The starting design is an 89-residue minibinder modelled against a scabin-related ADP-ribosyltransferase from Pseudomonadota. Its first helix lies across a largely hydrophobic surface, its first strand pairs with a strand of the target, and its second helix covers one edge of the site. All structures and binding outcomes here are computer predictions, not measurements.

Target sequence: MLGRGNLYQFAPNAQSWVDVLGLCNTTFRGDTRGPNIIFKIGFKPKGSSGDLLLHAKDNNIPPSNFVSTSKSREVTEQFETQFGTSDGFVYAIKSRNGIDVNATLGSKSPYPHEAEIAIPNGVSSQDILGATPISKDGKLANYSIINLNRRR

Starting binder sequence: MDDEDDAKLVVFRAIESGEPPRIRVVTEEGIEPYKPSLGELERLLEVAERMLRRLEEAGEDTEDVKRIIEDLKREIERAKREIEEEESQ

Structure prediction before any mutation:
């Protein structure tokens, strides 16, 4: 975020903005699957490896038990728009048991810009607060889809 | 139960967009507009008022959250009036 100097008119730190407004422990994950699926099943890990460093480098070799989220919704939005995916959703997640990858790995963290919070054993649907649709050109919808299933 | 977290998400998005809070939910018909209950509106107002105080303490712009608070107060009064009319029948 800070490598270019004066290019941003936006708040200097998207995580700081989230913290100012009282959304502590909230992280974000993009996915093309809609809330009709995700609010029911959550986000499941692809495997069982507990090696955080290998997960941060490439979580498919070996498949890890972590699901990636980011403290930065801006980073999450950039991944959705810049990697050629279709329209999708940005999910807001209460990450009570998340592991801060940068804080844990220090200088060994391979992609510190991602501000990754790795969630062991996946994300329960009960920890998914809601979603905002995002188009592939990066435009967020002006509404929130809330997860009523959390109230049960 | 973390009822407050849903309200925080809704108000946070409204502040970011500069538009009134808009809520949708998943139904069998798809993603549909959702009308909050009186209690849910009161929770949104409490969250918005806390966010106003946090923005004031941080020296940030408060124009959007103040407008959202005014909108919520109007919706709450409308909801109270509707309940009173139903109970009088």
């Amino acid at each position: 975020m800070l490598g270019r100097g004066n290019l941003y008119q936006f708040a200097p730190n998207a995580q700081s903005w989230v913290d100012v407004l009282g959304l502590c422990n909230t992280t974000f994950r993009g996915d093309t699957r809609g809330p009709n699926i995700i609010f029911k099943i959550g986000f499941k890990p692809k495997g069982s490896s507990g090696d955080l460093l290998l997960h941060a480098k490439d979580n498919n070799i070996p498949p890890s038990n972590f699901v990636s989220t980011s403290k930065s919704r801006e980073v999450t939005e950039q991944f959705e728009t810049q990697f050629g995916t279709s329209d999708g959703f940005v999910y807001a997640i209460k990450s009570r048991n998340g592991i801060d990858v940068n804080a844990t790995l220090g200088s060994k963290s391979p992609y510190p810009h991602e501000a990754e919070i790795a969630i062991p054993n996946g994300v329960s649907s009960q920890d998914i607060l809601g979603a905002t649709p995002i188009s592939k050109d990066g435009k967020l919808a002006n509404y929130s889809i809330i997860n009523l299933n959390r109230r049960r | 139960m973390d009822d407050e977290d849903d309200a925080k998400l809704v108000v946070f998005r409204a502040i970011e967009s500069g538009e009134p809070p808009r809520i949708r939910v998943v139904t069998e018909e798809g993603i549909e507009p959702y009308k909050p209950s009186l209690g849910e509106l009161e929770r949104l107002l409490e969250v918005a008022e806390r966010m106003l105080r946090r923005l004031e303490e941080a020296g940030e712009d408060t124009e959007d959250v103040k407008r959202i608070i005014e909108d919520l107060k109007r919706e709450i009064e409308r909801a109270k009036r509707e309940i009173e009319e139903e109970e009088s029948q």

Binder Phe12 sits among target Trp17, Val18, Leu21 and Leu23, while binder Arg22 and Arg24 hydrogen-bond through their backbones to the target strand spanning Ser144 to Ile146. Each round makes replacements in the best design so far, called the parent.

Following K8Y in round one, the complex is predicted to be much less stable. Binder Lys8 hydrogen-bonds to the backbone of target Gly22 and touches target Leu23. Tyrosine keeps the latter contact and reaches target Lys94 and Leu129, but the hydrogen bond disappears and the binder shifts. The rigid ring probably cannot stand in for lysine's flexible, polar tip.

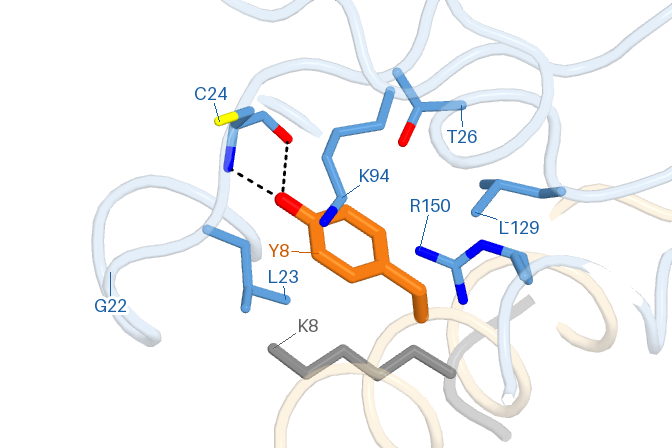
K8Y near target Gly22, Leu23, Lys94 and Leu129, with the old side chain gray, the new one orange and target residues blue. Here and below, any dashes link polar atoms that lie close in one sampled model; a bond that most other predictions lack is treated as absent in the text.

In round two, consider R22Q, which is expected to worsen binding. Glutamine preserves the backbone bond to target Ser144 and the contact with target Tyr143, but no longer rests against target Asn142. Arginine's extra length seems useful for covering this loop.

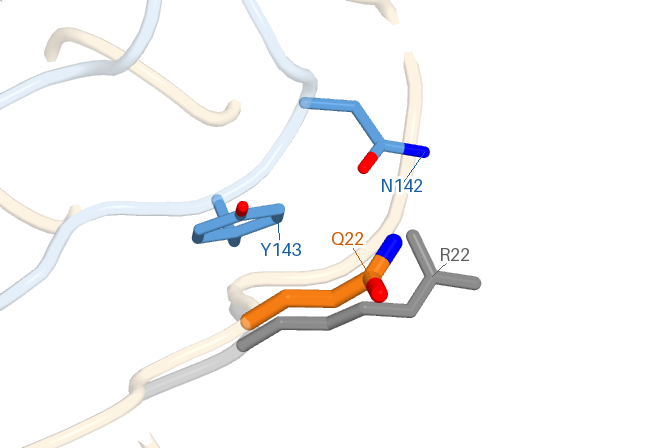
R22Q beside target Asn142 and Tyr143.

The predicted affinity conferred by I31G in round three trails the parent's by a wide margin. Binder Ile31, on the second strand, nestles against target Pro35 and Ile145, whereas the glycine variant cannot be placed reliably. Removing the side chain likely costs hydrophobic packing and may also loosen the strand.

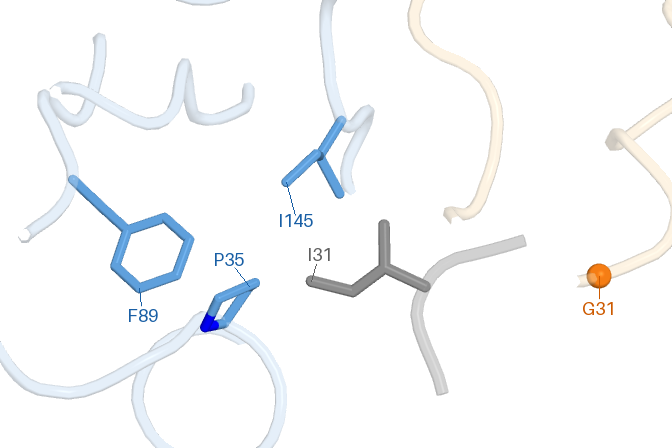
I31G laid onto the parent's pose, with target Pro35, Phe89 and Ile145.

Following F12R and E16S in round four, the binder is predicted to bind far more weakly. Of the hydrophobic target residues around the original phenylalanine, arginine retains only Leu23, and it brings a positive charge close to target Arg73. Serine, meanwhile, only grazes that residue, where binder Glu16 forms a salt bridge. Lost packing and unbalanced charge may both contribute, but their effects cannot be separated.

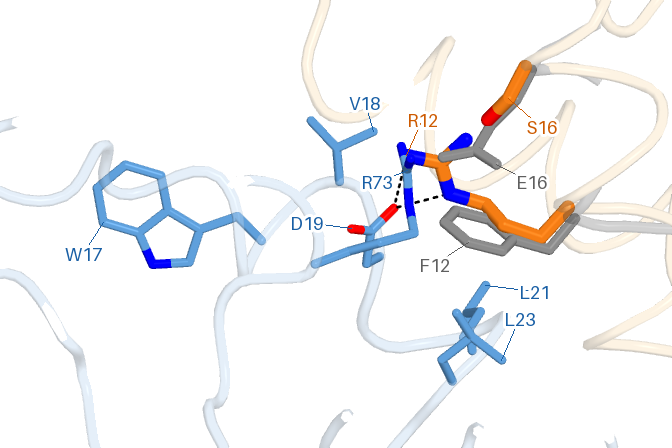
F12R and E16S with target Trp17, Val18, Leu21, Leu23 and Arg73.

The variant of round five, carrying L9V and F12M, probably binds the target better, according to the prediction. Valine keeps target Ala92 and Leu129 but gives up Gly130, and methionine keeps target Leu21 and Leu23 but gives up Trp17 and Val18. Binder Glu16 now hydrogen-bonds to target Trp17, so a shorter side chain and a more pliable one may together let the helix settle differently. Binder Asp3 also gains a salt bridge to target Arg150, and binder Ser17 meets target Asn142, although both contacts appear in the unfavorable round four too. Neither replacement can claim the gain alone, and both pass into the new parent.

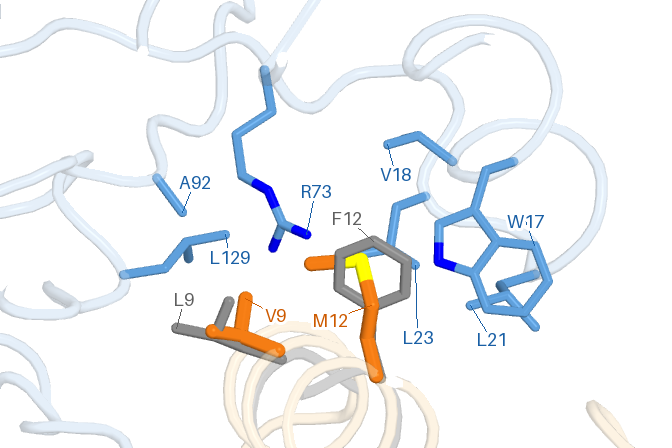
L9V and F12M with target Trp17, Leu21, Leu23, Ala92 and Leu129.

Following M12F and R24H in round six, the modelled complex is less stable. Phenylalanine regains target Trp17, while histidine keeps the strand pairing and its contact with target Tyr143, adding Ile145. However, target Trp17 loses its hydrogen bond to binder Glu16 and its contact with binder Leu55, and binder Ser17 leaves target Asn142. The returning ring may disturb its neighbors, but histidine could equally be responsible.

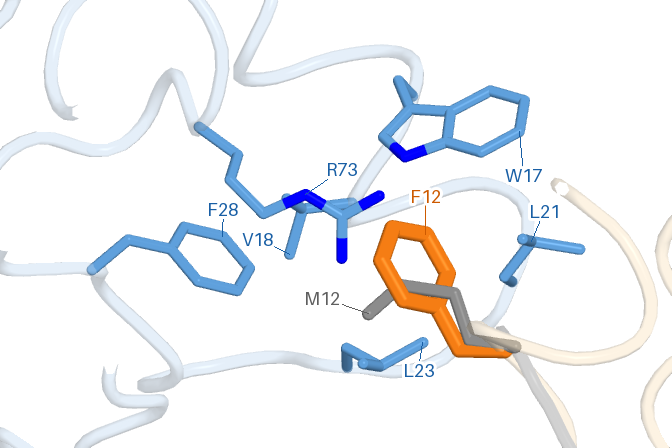
M12F among target Trp17, Val18, Leu21, Leu23 and Phe28.

Consider next R13S with E16N, which in round seven are predicted to worsen binding greatly. In the parent, Arg13 lies against target Leu140 and hydrogen-bonds to the backbone of target Ala141, while binder Glu16 engages target Trp17 and Arg73. The variant has no dependable bound arrangement. Removing binder Arg13 should ease repulsion from target Arg73, but the shorter, neutral side chains probably sacrifice more than that is worth.

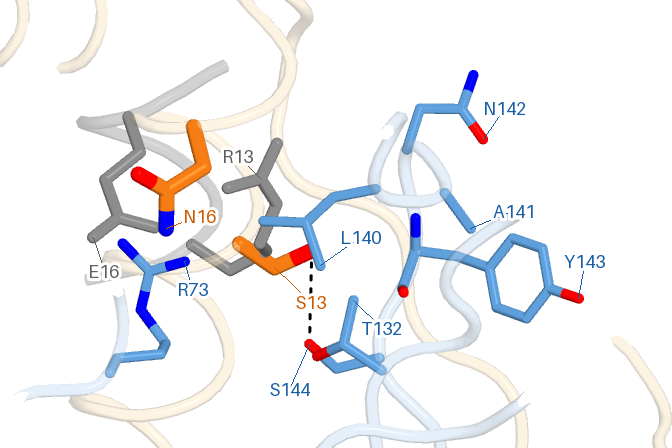
R13S and E16N near target Arg73, Leu140, Ala141 and Asn142.

The computed affinity conferred by R54L in round eight falls far below the parent's. Binder Arg54 stretches from the second helix across target Val20, Leu21 and Gly22, of which leucine reaches only Leu21. The binder moves, and its first helix loses packing against target Lys94 and Ala92 and the hydrogen bond to target Trp17. Reach appears to matter more here than hydrophobicity.

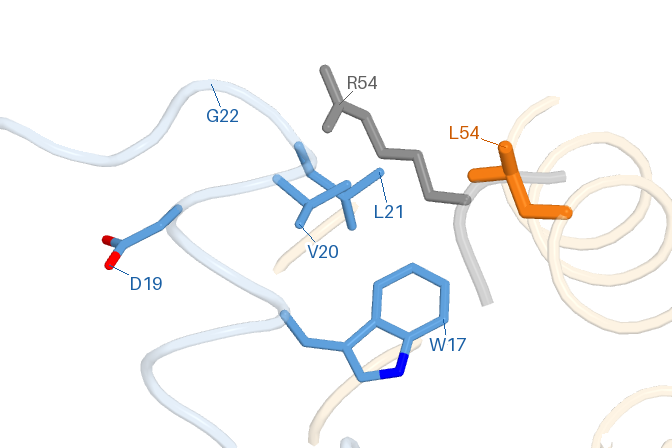
R54L beside target Asp19, Val20, Leu21 and Gly22.

Following K8T and V10N in round nine, the binder is expected to bind much more weakly, and no trustworthy pose emerges. Threonine is probably too short to reproduce lysine's hydrogen bond to target Gly22. Binder Val10 only brushes target Ser144 and Ile146 in the parent, but asparagine is a poor helix former and could do harm indirectly. Either replacement may account for the loss.

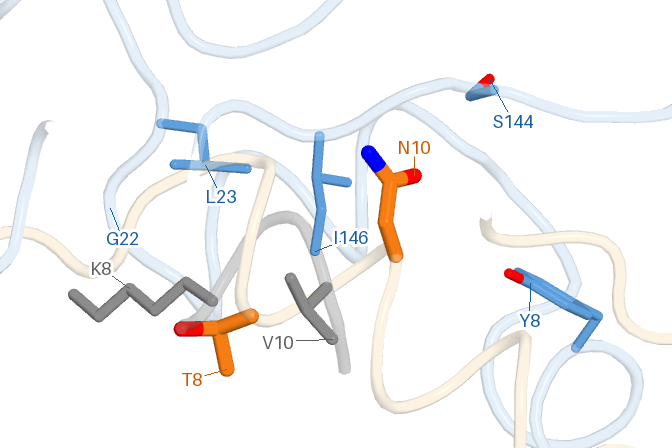
K8T and V10N with target Gly22, Leu23, Ser144 and Ile146.

The R24Y variant of round ten probably binds far worse, as modelled. Binder Arg24 lies along target Tyr143 while its backbone pairs with target Ser144 and Ile146. Tyrosine could in principle make the same backbone bonds, yet the variant finds no convincing position, which suggests that the side chain matters too.

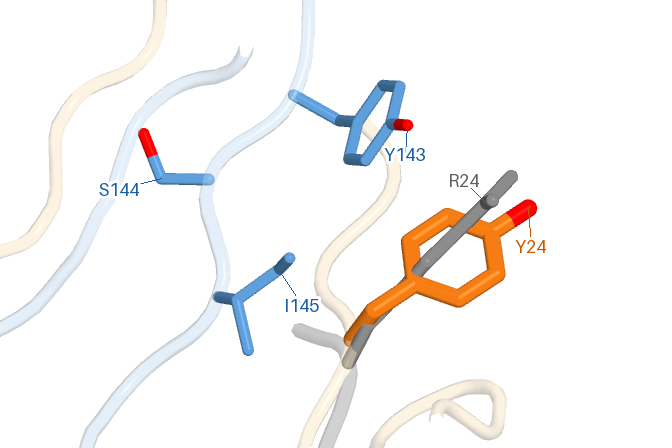
R24Y beside target Tyr143, Ser144 and Ile145.

Following R24L in round eleven, the complex is computed to be far less stable, and its geometry is uncertain. Leucine offers target Tyr143 an aliphatic surface, as arginine's stem does, so the difficulty at this position seems to extend beyond aromatic bulk.

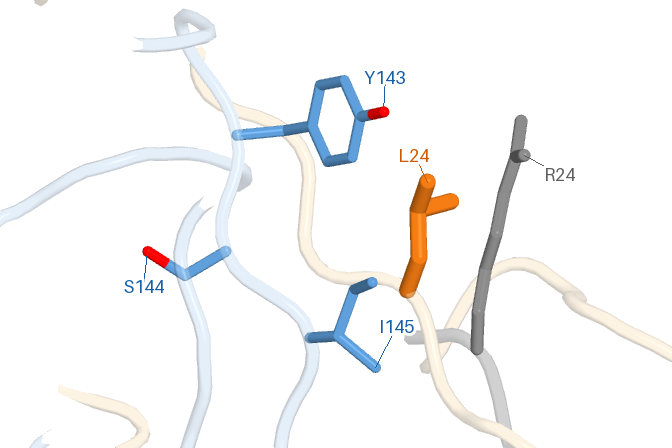
R24L with target Tyr143, Ser144 and Ile145.

Consider R24F in round twelve, which is predicted to weaken binding sharply. Again there is no reliable placement. Phenylalanine lacks tyrosine's hydroxyl, so that group is unlikely to explain the loss in round ten.

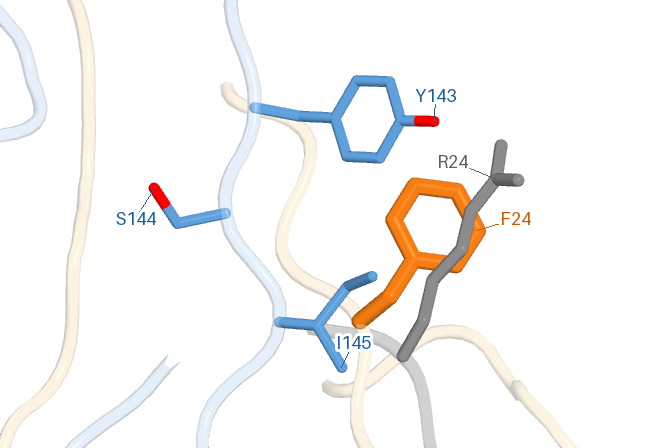
R24F near target Tyr143, Ser144 and Ile145.

The expected affinity conferred by R24W in round thirteen lags far behind the parent's. Tryptophan could offer target Tyr143 a broad stacking face, but no credible complex results. Among the replacements for binder Arg24, only histidine retains a defined pose, hinting that polarity matters, though the contacts do not show why.

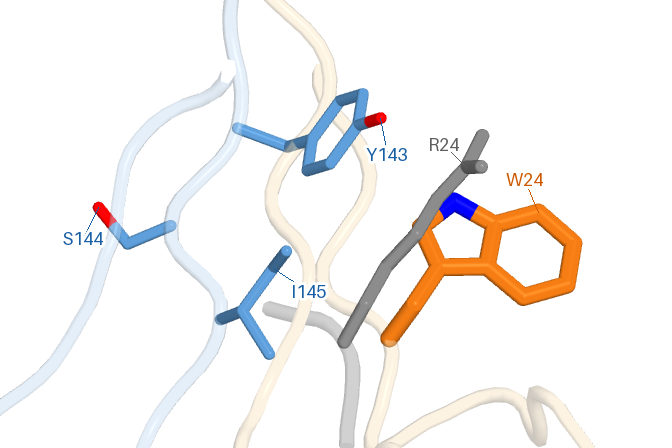
R24W laid onto the parent's pose, with target Tyr143, Ser144 and Ile145.

Following L55E and E60V in round fourteen, the binder is predicted to hold the target much more weakly. Binder Leu55 covers target Trp17 and Leu21, whereas glutamate merely skims the tryptophan. The binder slips, gaining a contact with target Ile146 but losing hydrogen bonds to target Gly22 and Trp17 and packing against target Ala92. Binder position 60, in a loop, makes no lasting target contact in either form. A charge against the hydrophobic patch is therefore the likelier cause, though it is not tested alone.

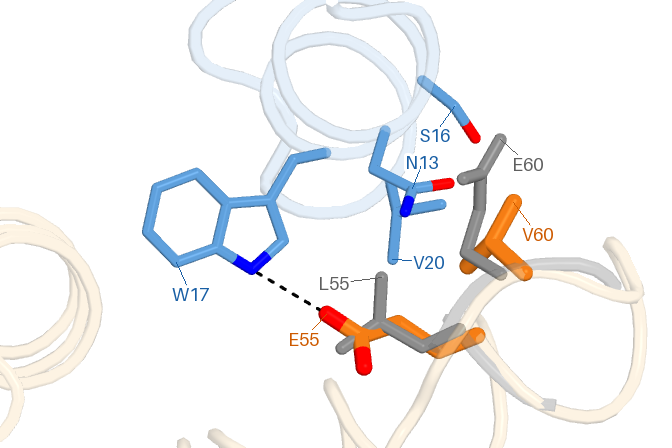
L55E and E60V, with the parent laid onto the new pose, and target Asn13, Ser16, Trp17 and Val20.

The D6T variant of round fifteen is predicted to bind the target better. Binder Asp6 forms a salt bridge with target Arg150, whereas threonine leans against target Ile146. Its methyl group plausibly suits that hydrophobic side chain, and the bridge may be expendable because binder Asp3 still pairs with target Arg150. The replacement is kept.

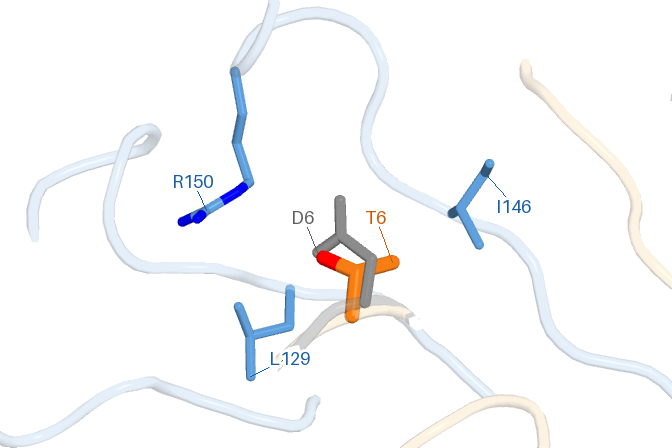
D6T with target Leu129, Ile146 and Arg150.

The best design overall carries D6T, L9V and F12M. Its interface is modelled with confidence, and it is predicted to bind better than the starting design.

Final binder sequence: MDDEDTAKVVVMRAIESGEPPRIRVVTEEGIEPYKPSLGELERLLEVAERMLRRLEEAGEDTEDVKRIIEDLKREIERAKREIEEEESQ

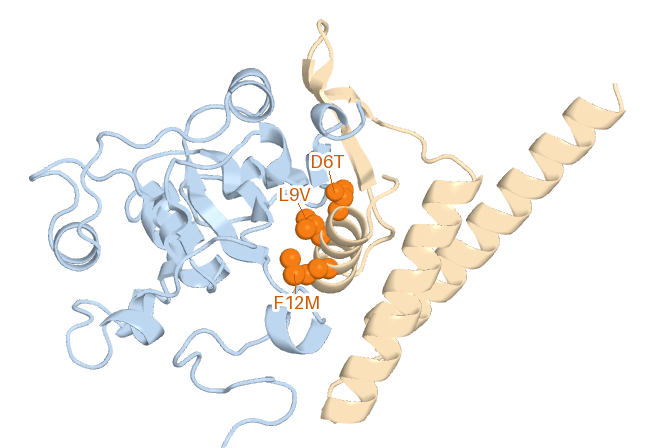
The whole final complex, with the target pale blue, the binder pale orange and the side chains from D6T, L9V and F12M as orange spheres.

For this target, the predictions favor a binder that pairs with the target strand from Ser144 to Ile146 while covering the hydrophobic patch at target Trp17, Leu21 and Leu23. On the binder's strands, they prefer arginine at positions 22 and 24 and the hydrophobic bulk of Ile31. On its first helix, they favor modest or flexible packing groups: Thr6, and Val9 together with Met12. Long charged side chains appear to secure the margins, with binder Lys8 reaching target Gly22, binder Arg13 reaching target Ala141, and binder Glu16 engaging target Trp17 and Arg73. The binder's second helix completes the cover with the long Arg54 and the nonpolar Leu55.

The predictions disfavor aromatic or aliphatic replacements for binder Arg24, glycine at position 31, tyrosine at position 8, and shorter side chains at 22 and 54. Less certainly, since the evidence comes from paired replacements, they also argue against shortening binder Lys8, Arg13 or Glu16 and against placing a charge at binder position 12 or 55.